# Side-chain swaps in a minibinder for a bacterial Panacea domain-containing protein

Target, a bacterial Panacea domain-containing protein: MNIHDATDYIIVQLTEGGVFLNVLKLQKLLYYCQAWSLAFNRGRLFPDSSFQAWVHGPVSREVYDRFLATKALYSSVNQADVREGFNPETLRQVDRAFINSVLEVYAPLTGDQLEEMTHREDPWLDARAGVSPSARSENAISDEIMQRYYAKRLEAAHA

Starting minibinder: MTEREEDDELWRNIQNYEAARRARREAADAGLSDEVIDELDDAQNRLMRRILLQLARLGYIAR

Co-folded model of the target and the binder:
């Protein structure tokens, strides 16, 4: 699916649910949607989008650019930020159900909690190898490492 | 329910997810109806939701 459709869907779902959303949290929720799509062997949820290993965790450049002129990292994101004419019902039910499942687990956490989690996980750490914790980097996070790392959590449950 | 019992249930859900994923692929390849495909997609979605929630409860996803 298009990452901007997922962005708008997340805004609508969390706004209707009364759940706080800022730019940091939005980026992390999108990251975990892609990560678990790979872990469940569904491929990229966002085929044309990758995530970069920024200081504050994984970031989609396209979503960053969309909000750059109007929002800062901790700025709230709400219904007014949804693209005009967006209709959640035009999305595939399979994609909506998948995103809802990821949101059920991760949306109760704050953006700062989600960032801290990504800082402890192999995909971000691997893309930051040799880069100091505070240094800027736009290194792409590997799909292979994302798939392997999150799928390993499924295998750990078996062991 | 004990942690061991929940781990066993999680493992069964993971196996059932992979079986539903294979069945969905086979049904699509065989040209079965949209209703059969939708039922298999619904089964996969329910299992993925259960798996993710179980991973969170068992501490395999940070909370």

All structures and binding outcomes here are computed predictions, untested by experiment.

## Step 1: leucine 52 to valine, alanine 62 to glycine

The starting binder is the first template. Its Leu52, in helix 2, packs against target Trp36, Phe40, Ser101 and Val102, while Ala62, in the tail, touches target Met117. The modelled interface deteriorates sharply, leaving no reliable pose, and the template stays. Valine may be too short for this largely hydrophobic patch, though glycine could contribute.

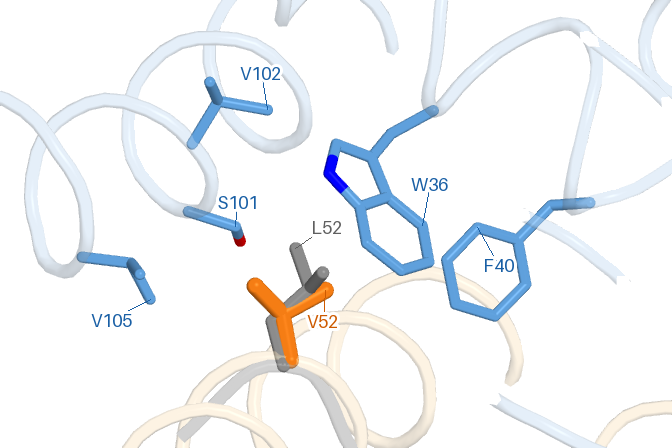
Leucine 52 to valine near target Trp36, Phe40, Ser101, Val102 and Val105, with the old side chain gray, the new orange and target residues blue. In every panel, a dashed line is a polar contact in that particular model; some don't hold up in repeat predictions, and the text doesn't count them.

## Step 2: isoleucine 51 to valine, leucine 55 to proline

In helix 2, Ile51 rests on target Phe40, and Leu55 on target Trp36 and Arg153. The swaps are expected to reduce affinity greatly and are dropped. No trustworthy pose emerges, plausibly because proline cannot donate a backbone hydrogen bond and distorts the helix.

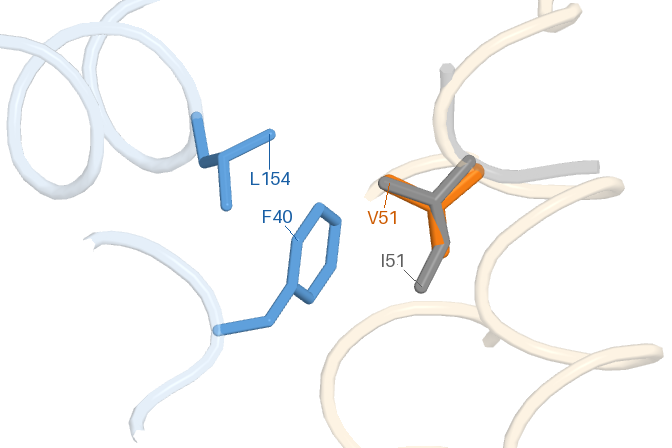
Isoleucine 51 to valine beside target Phe40 and Leu154.

## Step 3: tyrosine 17 to isoleucine, arginine 49 to asparagine

Tyr17, in helix 1, packs on target Phe40 and hydrogen-bonds to its backbone. Arg49, in helix 2, touches target Ser101 and forms a salt bridge with Glu104. Predicted affinity hardly changes, so the template stands. Ile17 keeps only the packing, while Asn49 hydrogen-bonds to both of arginine's partners, perhaps offsetting the lost charge pair.

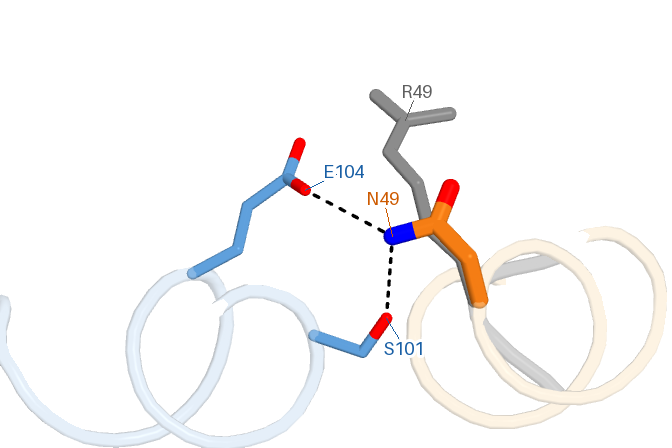
Arginine 49 to asparagine with target Ser101 and Glu104.

## Step 4: arginine 49 to threonine, alanine 56 to tyrosine

Arg49 pairs with target Glu104, and Ala56, further along helix 2, meets target Val105. The modelled interface deteriorates, and neither swap is kept. Thr49 hydrogen-bonds to target Ser101 but misses Glu104. Tyr56 packs on Val105, which binder Ile61 stops touching. The lost polar contact or crowding by the ring could be responsible.

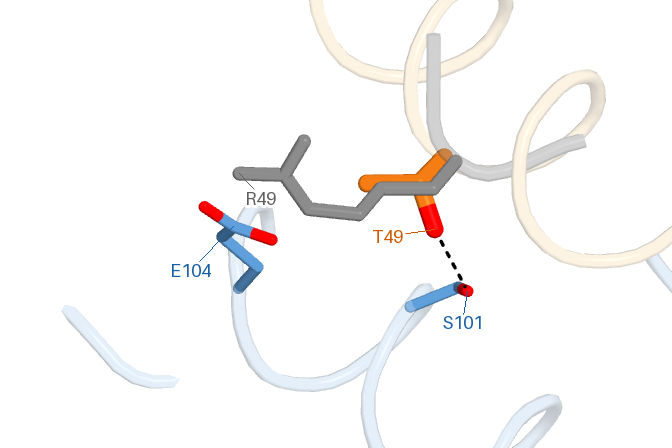
Arginine 49 to threonine near target Ser101 and Glu104.

## Step 5: tyrosine 60 to proline, isoleucine 61 to tyrosine

In the tail, Tyr60 contacts target Ala156 and Ala157, and its backbone hydrogen-bonds to Arg153. Ile61 touches target Trp36, Val105 and Tyr106. This pair is expected to reduce affinity and is discarded. Neither replacement holds a lasting contact, suggesting that the tail no longer fits the surface.

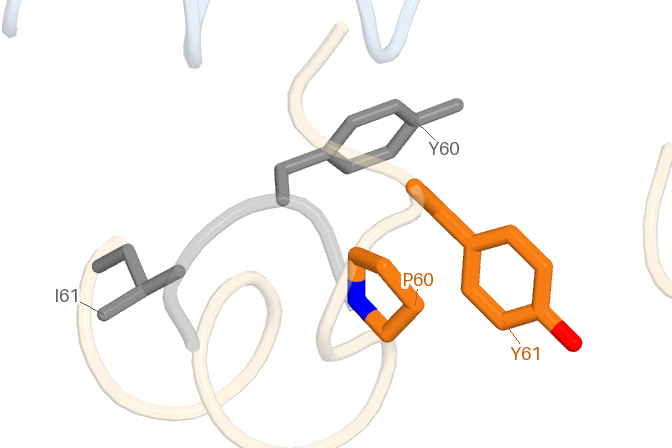
Isoleucine 61 to tyrosine and tyrosine 60 to proline, with the old binder superposed on the new pose and no target residue near enough to draw.

## Step 6: arginine 4 to lysine, glutamine 44 to methionine

Neither Arg4 in helix 1 nor Gln44 in helix 2 consistently touches the target. The modelled interface improves greatly, making this the template. Met44 only grazes target Arg42, and Lys4 stays clear. Binder Ala62 gains target Tyr106, but other contacts disappear, so the contacts do not explain the gain.

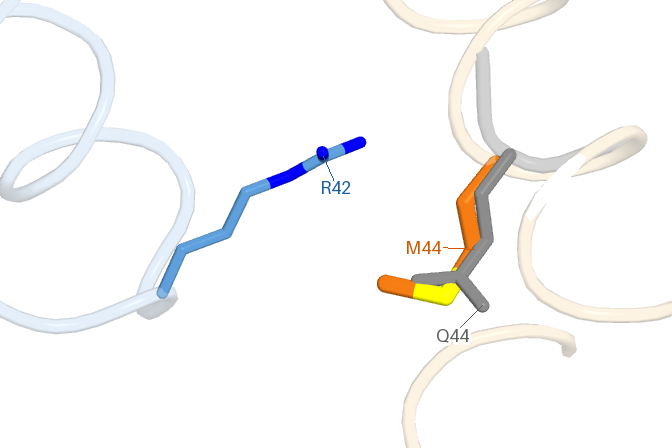
Glutamine 44 to methionine beside target Arg42.

## Step 7: leucine 10 to methionine, arginine 21 to serine, methionine 48 to tryptophan

In helix 1, Leu10 touches target Ala157, and Arg21 target Asn41. Met48, in helix 2, lies against target Phe40 and Phe98. Together the swaps are expected to reduce affinity substantially, and the template stays. Met10 keeps its contact and Ser21 has none. Trp48 adds target Arg42, but binder Asn45 loses its hydrogen bond to that residue. The bulky indole may fit poorly, although its effect is not isolated.

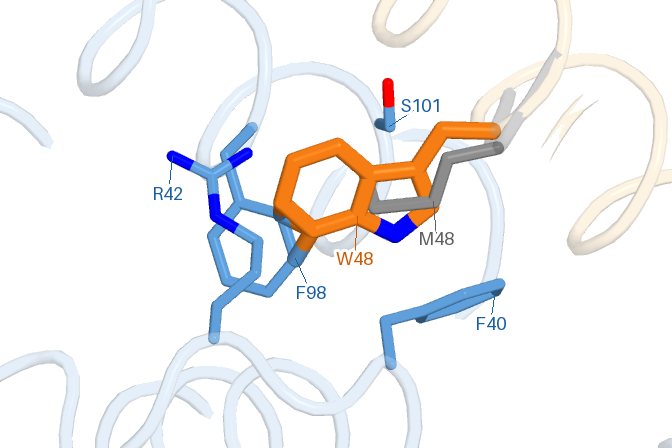
Methionine 48 to tryptophan among target Phe40, Arg42, Phe98 and Ser101.

## Step 8: arginine 25 to alanine, alanine 56 to lysine

Arg25, in helix 1, has no regular target partner, and Ala56 just brushes target Val105. The modelled interface is essentially unchanged, so neither swap is adopted. Lys56 packs on Val105 and hydrogen-bonds to its backbone, while binder Leu52 loses target Val102, possibly an even trade.

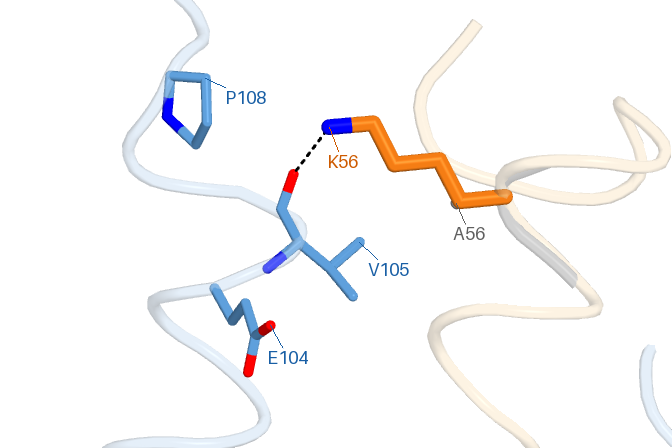
Alanine 56 to lysine near target Glu104, Val105 and Pro108.

## Step 9: isoleucine 14 to valine, leucine 32 to glutamate, alanine 56 to lysine

Ile14, in helix 1, touches target Leu154. Leu32, in the connecting loop, is off the interface, and Ala56 skims target Val105. The combination is expected to enhance affinity and becomes the template. Val14 keeps Leu154, Glu32 makes no contact, and Lys56 again bonds to the Val105 backbone. Binder Asp7 gains target Ala157, and binder Glu18 hydrogen-bonds to target Asn41. Since lysine brought no net gain in step 8, a subtle resettling of helix 1 may matter more.

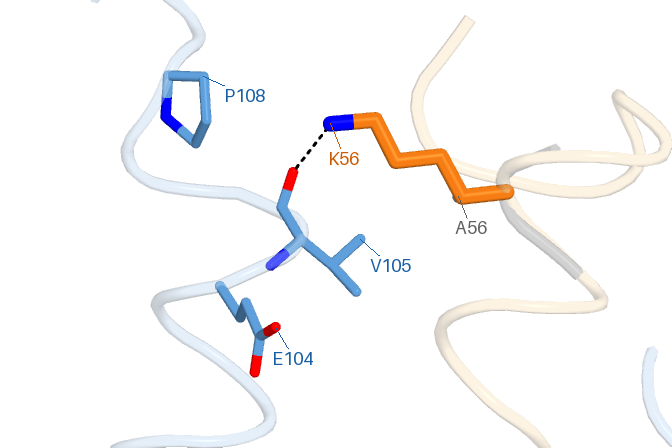
Alanine 56 to lysine alongside target Glu104, Val105 and Pro108.

## Step 10: leucine 53 to phenylalanine, leucine 55 to valine

Leu53, in helix 2, leans on target Glu104, and Leu55 on target Trp36 and Arg153. The modelled interface deteriorates markedly, and both swaps are dropped. Phe53 finds no stable contact, Val55 only grazes target Arg153 and Leu154, and binder Val14 loses Leu154. Either an ill-fitting ring or valine's branching near the backbone could disturb how the helices sit.

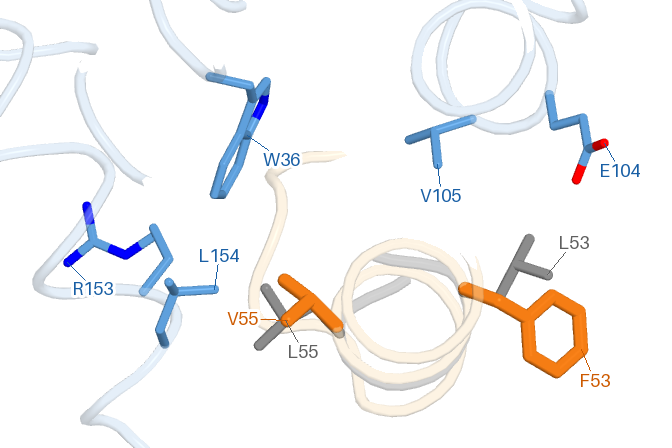
Leucine 55 to valine and leucine 53 to phenylalanine with target Trp36, Glu104, Val105, Arg153 and Leu154.

## Step 11: leucine 52 to isoleucine, lysine 56 to isoleucine

Leu52 contacts target Trp36, Phe40 and Ser101, while Lys56 bonds to the target Val105 backbone. These swaps are expected to reduce affinity severely, so the template holds. Ile52 trades Ser101 for Val105, and Ile56 loses the hydrogen bond and scarcely reaches Val105. Isoleucine matches leucine in size, so shape may matter at 52, though either swap could be responsible.

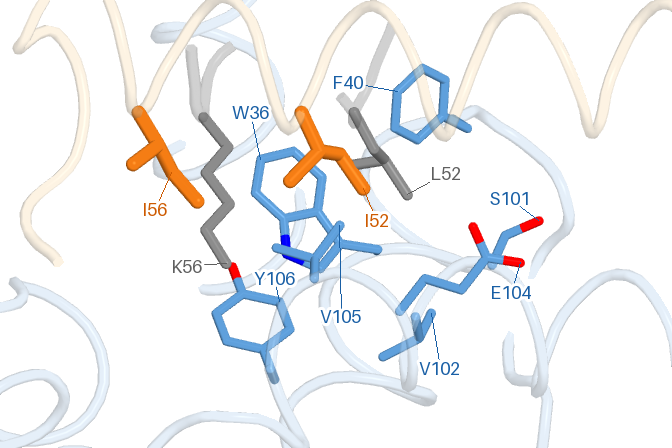
Leucine 52 and lysine 56, each to isoleucine, with target Trp36, Phe40, Ser101, Val102, Glu104, Val105 and Tyr106.

## Step 12: asparagine 45 to serine, leucine 55 to glycine

Asn45, in helix 2, hydrogen-bonds to target Arg42 and the Val94 backbone and touches Ala97. Leu55 rests on target Trp36 and Arg153. The modelled interface improves, giving a new template. Ser45 lightly touches Val94 and Ala97, and Gly55 has no steady partner. However, binder Met48, Arg49 and Ile51 gain packing against target Arg42, Glu104 and Leu154, respectively. Smaller residues may let helix 2 settle closer, and Leu55 appears dispensable.

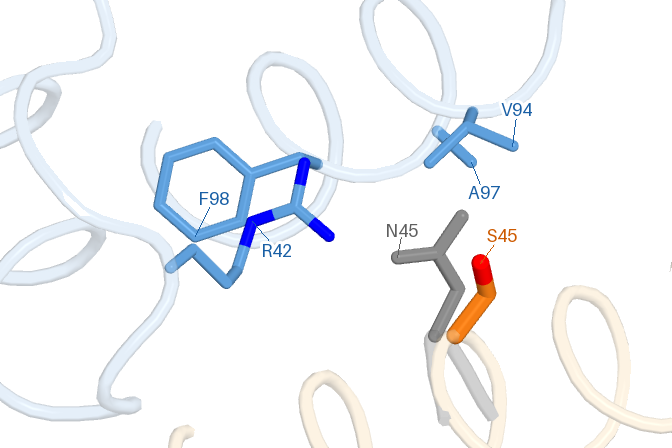
Asparagine 45 to serine near target Arg42, Val94, Ala97 and Phe98.

## Step 13: tyrosine 17 to methionine, methionine 48 to histidine, leucine 52 to valine

All three original residues touch target Phe40. Met48 also reaches target Arg42 and Phe98, and Leu52 target Trp36, Ser101 and Val102. The swaps are expected to reduce affinity drastically and are discarded. No dependable pose remains. Val52, shared with step 1, is a likely cause, though the others may add to it.

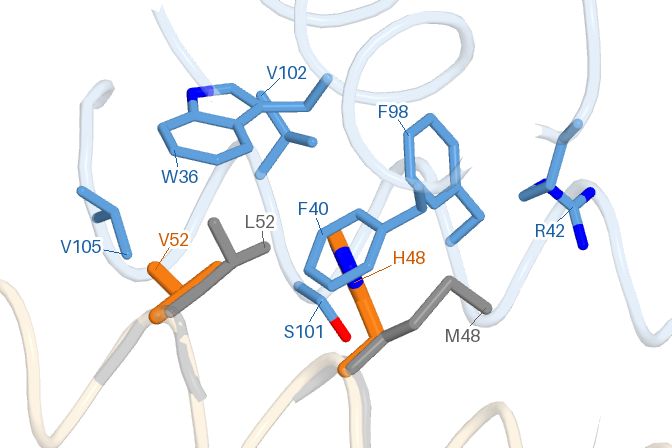
Methionine 48 to histidine and leucine 52 to valine, superposed on the earlier pose, with target Trp36, Phe40, Arg42, Phe98, Ser101, Val102 and Val105.

## Step 14: glutamate 18 to alanine, isoleucine 51 to leucine

Glu18 hydrogen-bonds to target Asn41, and Ile51 spans target Phe40 and Leu154. Little change in affinity is expected, and the template remains. Ala18 loses the bond and Leu51 retains only Phe40, suggesting that both lost contacts are secondary.

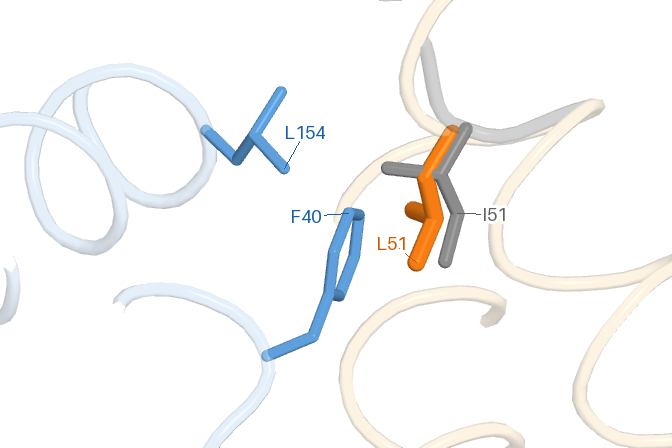
Isoleucine 51 to leucine with target Phe40 and Leu154.

## Step 15: glutamate 9 to alanine, methionine 48 to glutamate, lysine 56 to alanine

Glu9, in helix 1, is off the interface. Met48 touches target Phe40, Arg42 and Phe98, and Lys56 bonds to target Val105. The modelled interface holds level, and the swaps are not retained. Ala9 stays clear, while Ala56 keeps only the packing. Glu48 preserves methionine's contacts and forms a salt bridge with Arg42, which may repay the cost of placing charge beside aromatic rings.

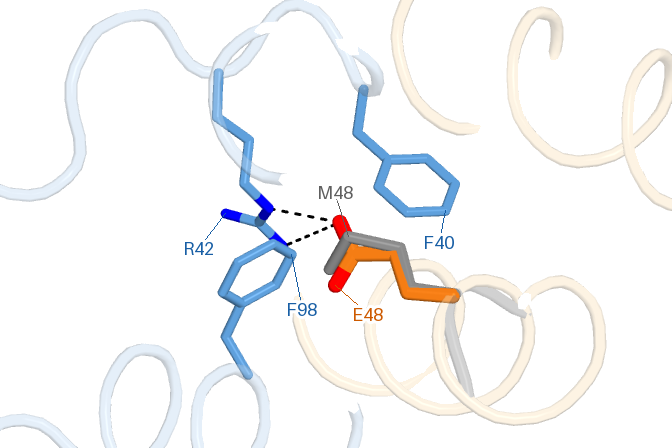
Methionine 48 to glutamate among target Phe40, Arg42 and Phe98.

## Step 16: isoleucine 51 to methionine, arginine 63 to glutamine

Ile51 contacts target Phe40 and Leu154. The terminal Arg63 hydrogen-bonds through its backbone to target Arg120 and lies near the like-charged Arg153. Predicted affinity is about the same, so the template stays. Met51 keeps Phe40, and Gln63 preserves the bond while removing the positive charge. Any repulsion at this chain end is probably minor.

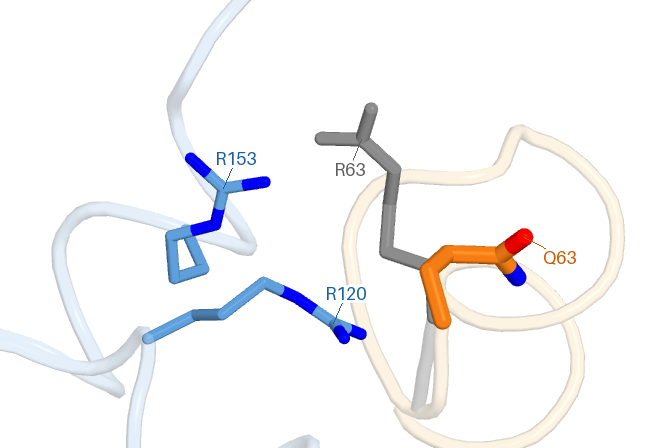
Arginine 63 to glutamine near target Arg120 and Arg153.

## Step 17: arginine 21 to asparagine, aspartate 41 to glutamate, methionine 48 to glutamate

Arg21 touches target Asn41, binder Asp41 in helix 2 meets target Val94, and Met48 contacts target Phe40, Arg42 and Phe98. The modelled interface neither improves nor deteriorates appreciably, and the template is kept. Asn21 brushes target Phe40 and Asn41, and Glu41 brushes target Arg42 and Arg92. Glu48 again pairs with Arg42 while touching both rings, perhaps balancing weaker peripheral contacts.

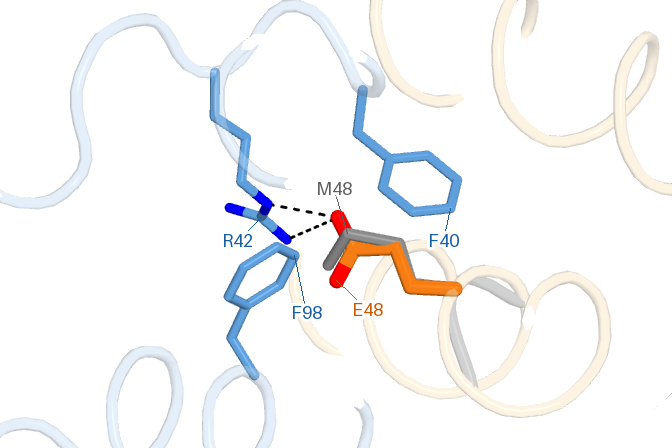
Methionine 48 to glutamate beside target Phe40, Arg42 and Phe98.

## Final design

The best design is the template from step 12: MTEKEEDDELWRNVQNYEAARRARREAADAGESDEVIDELDDAMSRLMRRILLQGKRLGYIAR

It carries Lys4, Val14, Glu32, Met44, Ser45, Gly55 and Lys56. Its interface is confidently modelled, and its predicted affinity is far above that of the start.

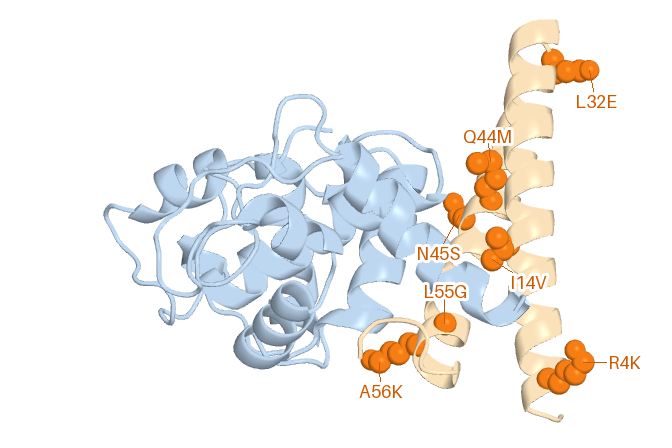
The final complex, with the target pale blue, the binder pale orange and side chains that differ from the start as orange spheres.

## What the target wants

The predictions favor covering the target's hydrophobic patch around Trp36, Phe40, Phe98 and Val102 with binder positions 17, 48, 51 and 52. Leucine is preferred at 52, where every variant carrying valine or isoleucine deteriorates sharply. Position 48 suits a slender chain, either methionine or a glutamate that pairs with target Arg42. Position 51 accepts isoleucine, leucine or methionine, and 17 accepts tyrosine or isoleucine.

Around this patch, the models favor arginine or asparagine at binder 49 to reach target Glu104, lysine or alanine at 56 beside target Val105, and retaining binder Leu53, Tyr60 and Ile61. Serine 45 with glycine 55 is favored, as is lysine 4 with methionine 44, despite little direct contact.

The predictions argue against rings at 48, 53 or 56, proline or valine at 55, isoleucine at 56 and proline at 60. Each appears only alongside other swaps, so these cautions are inferences.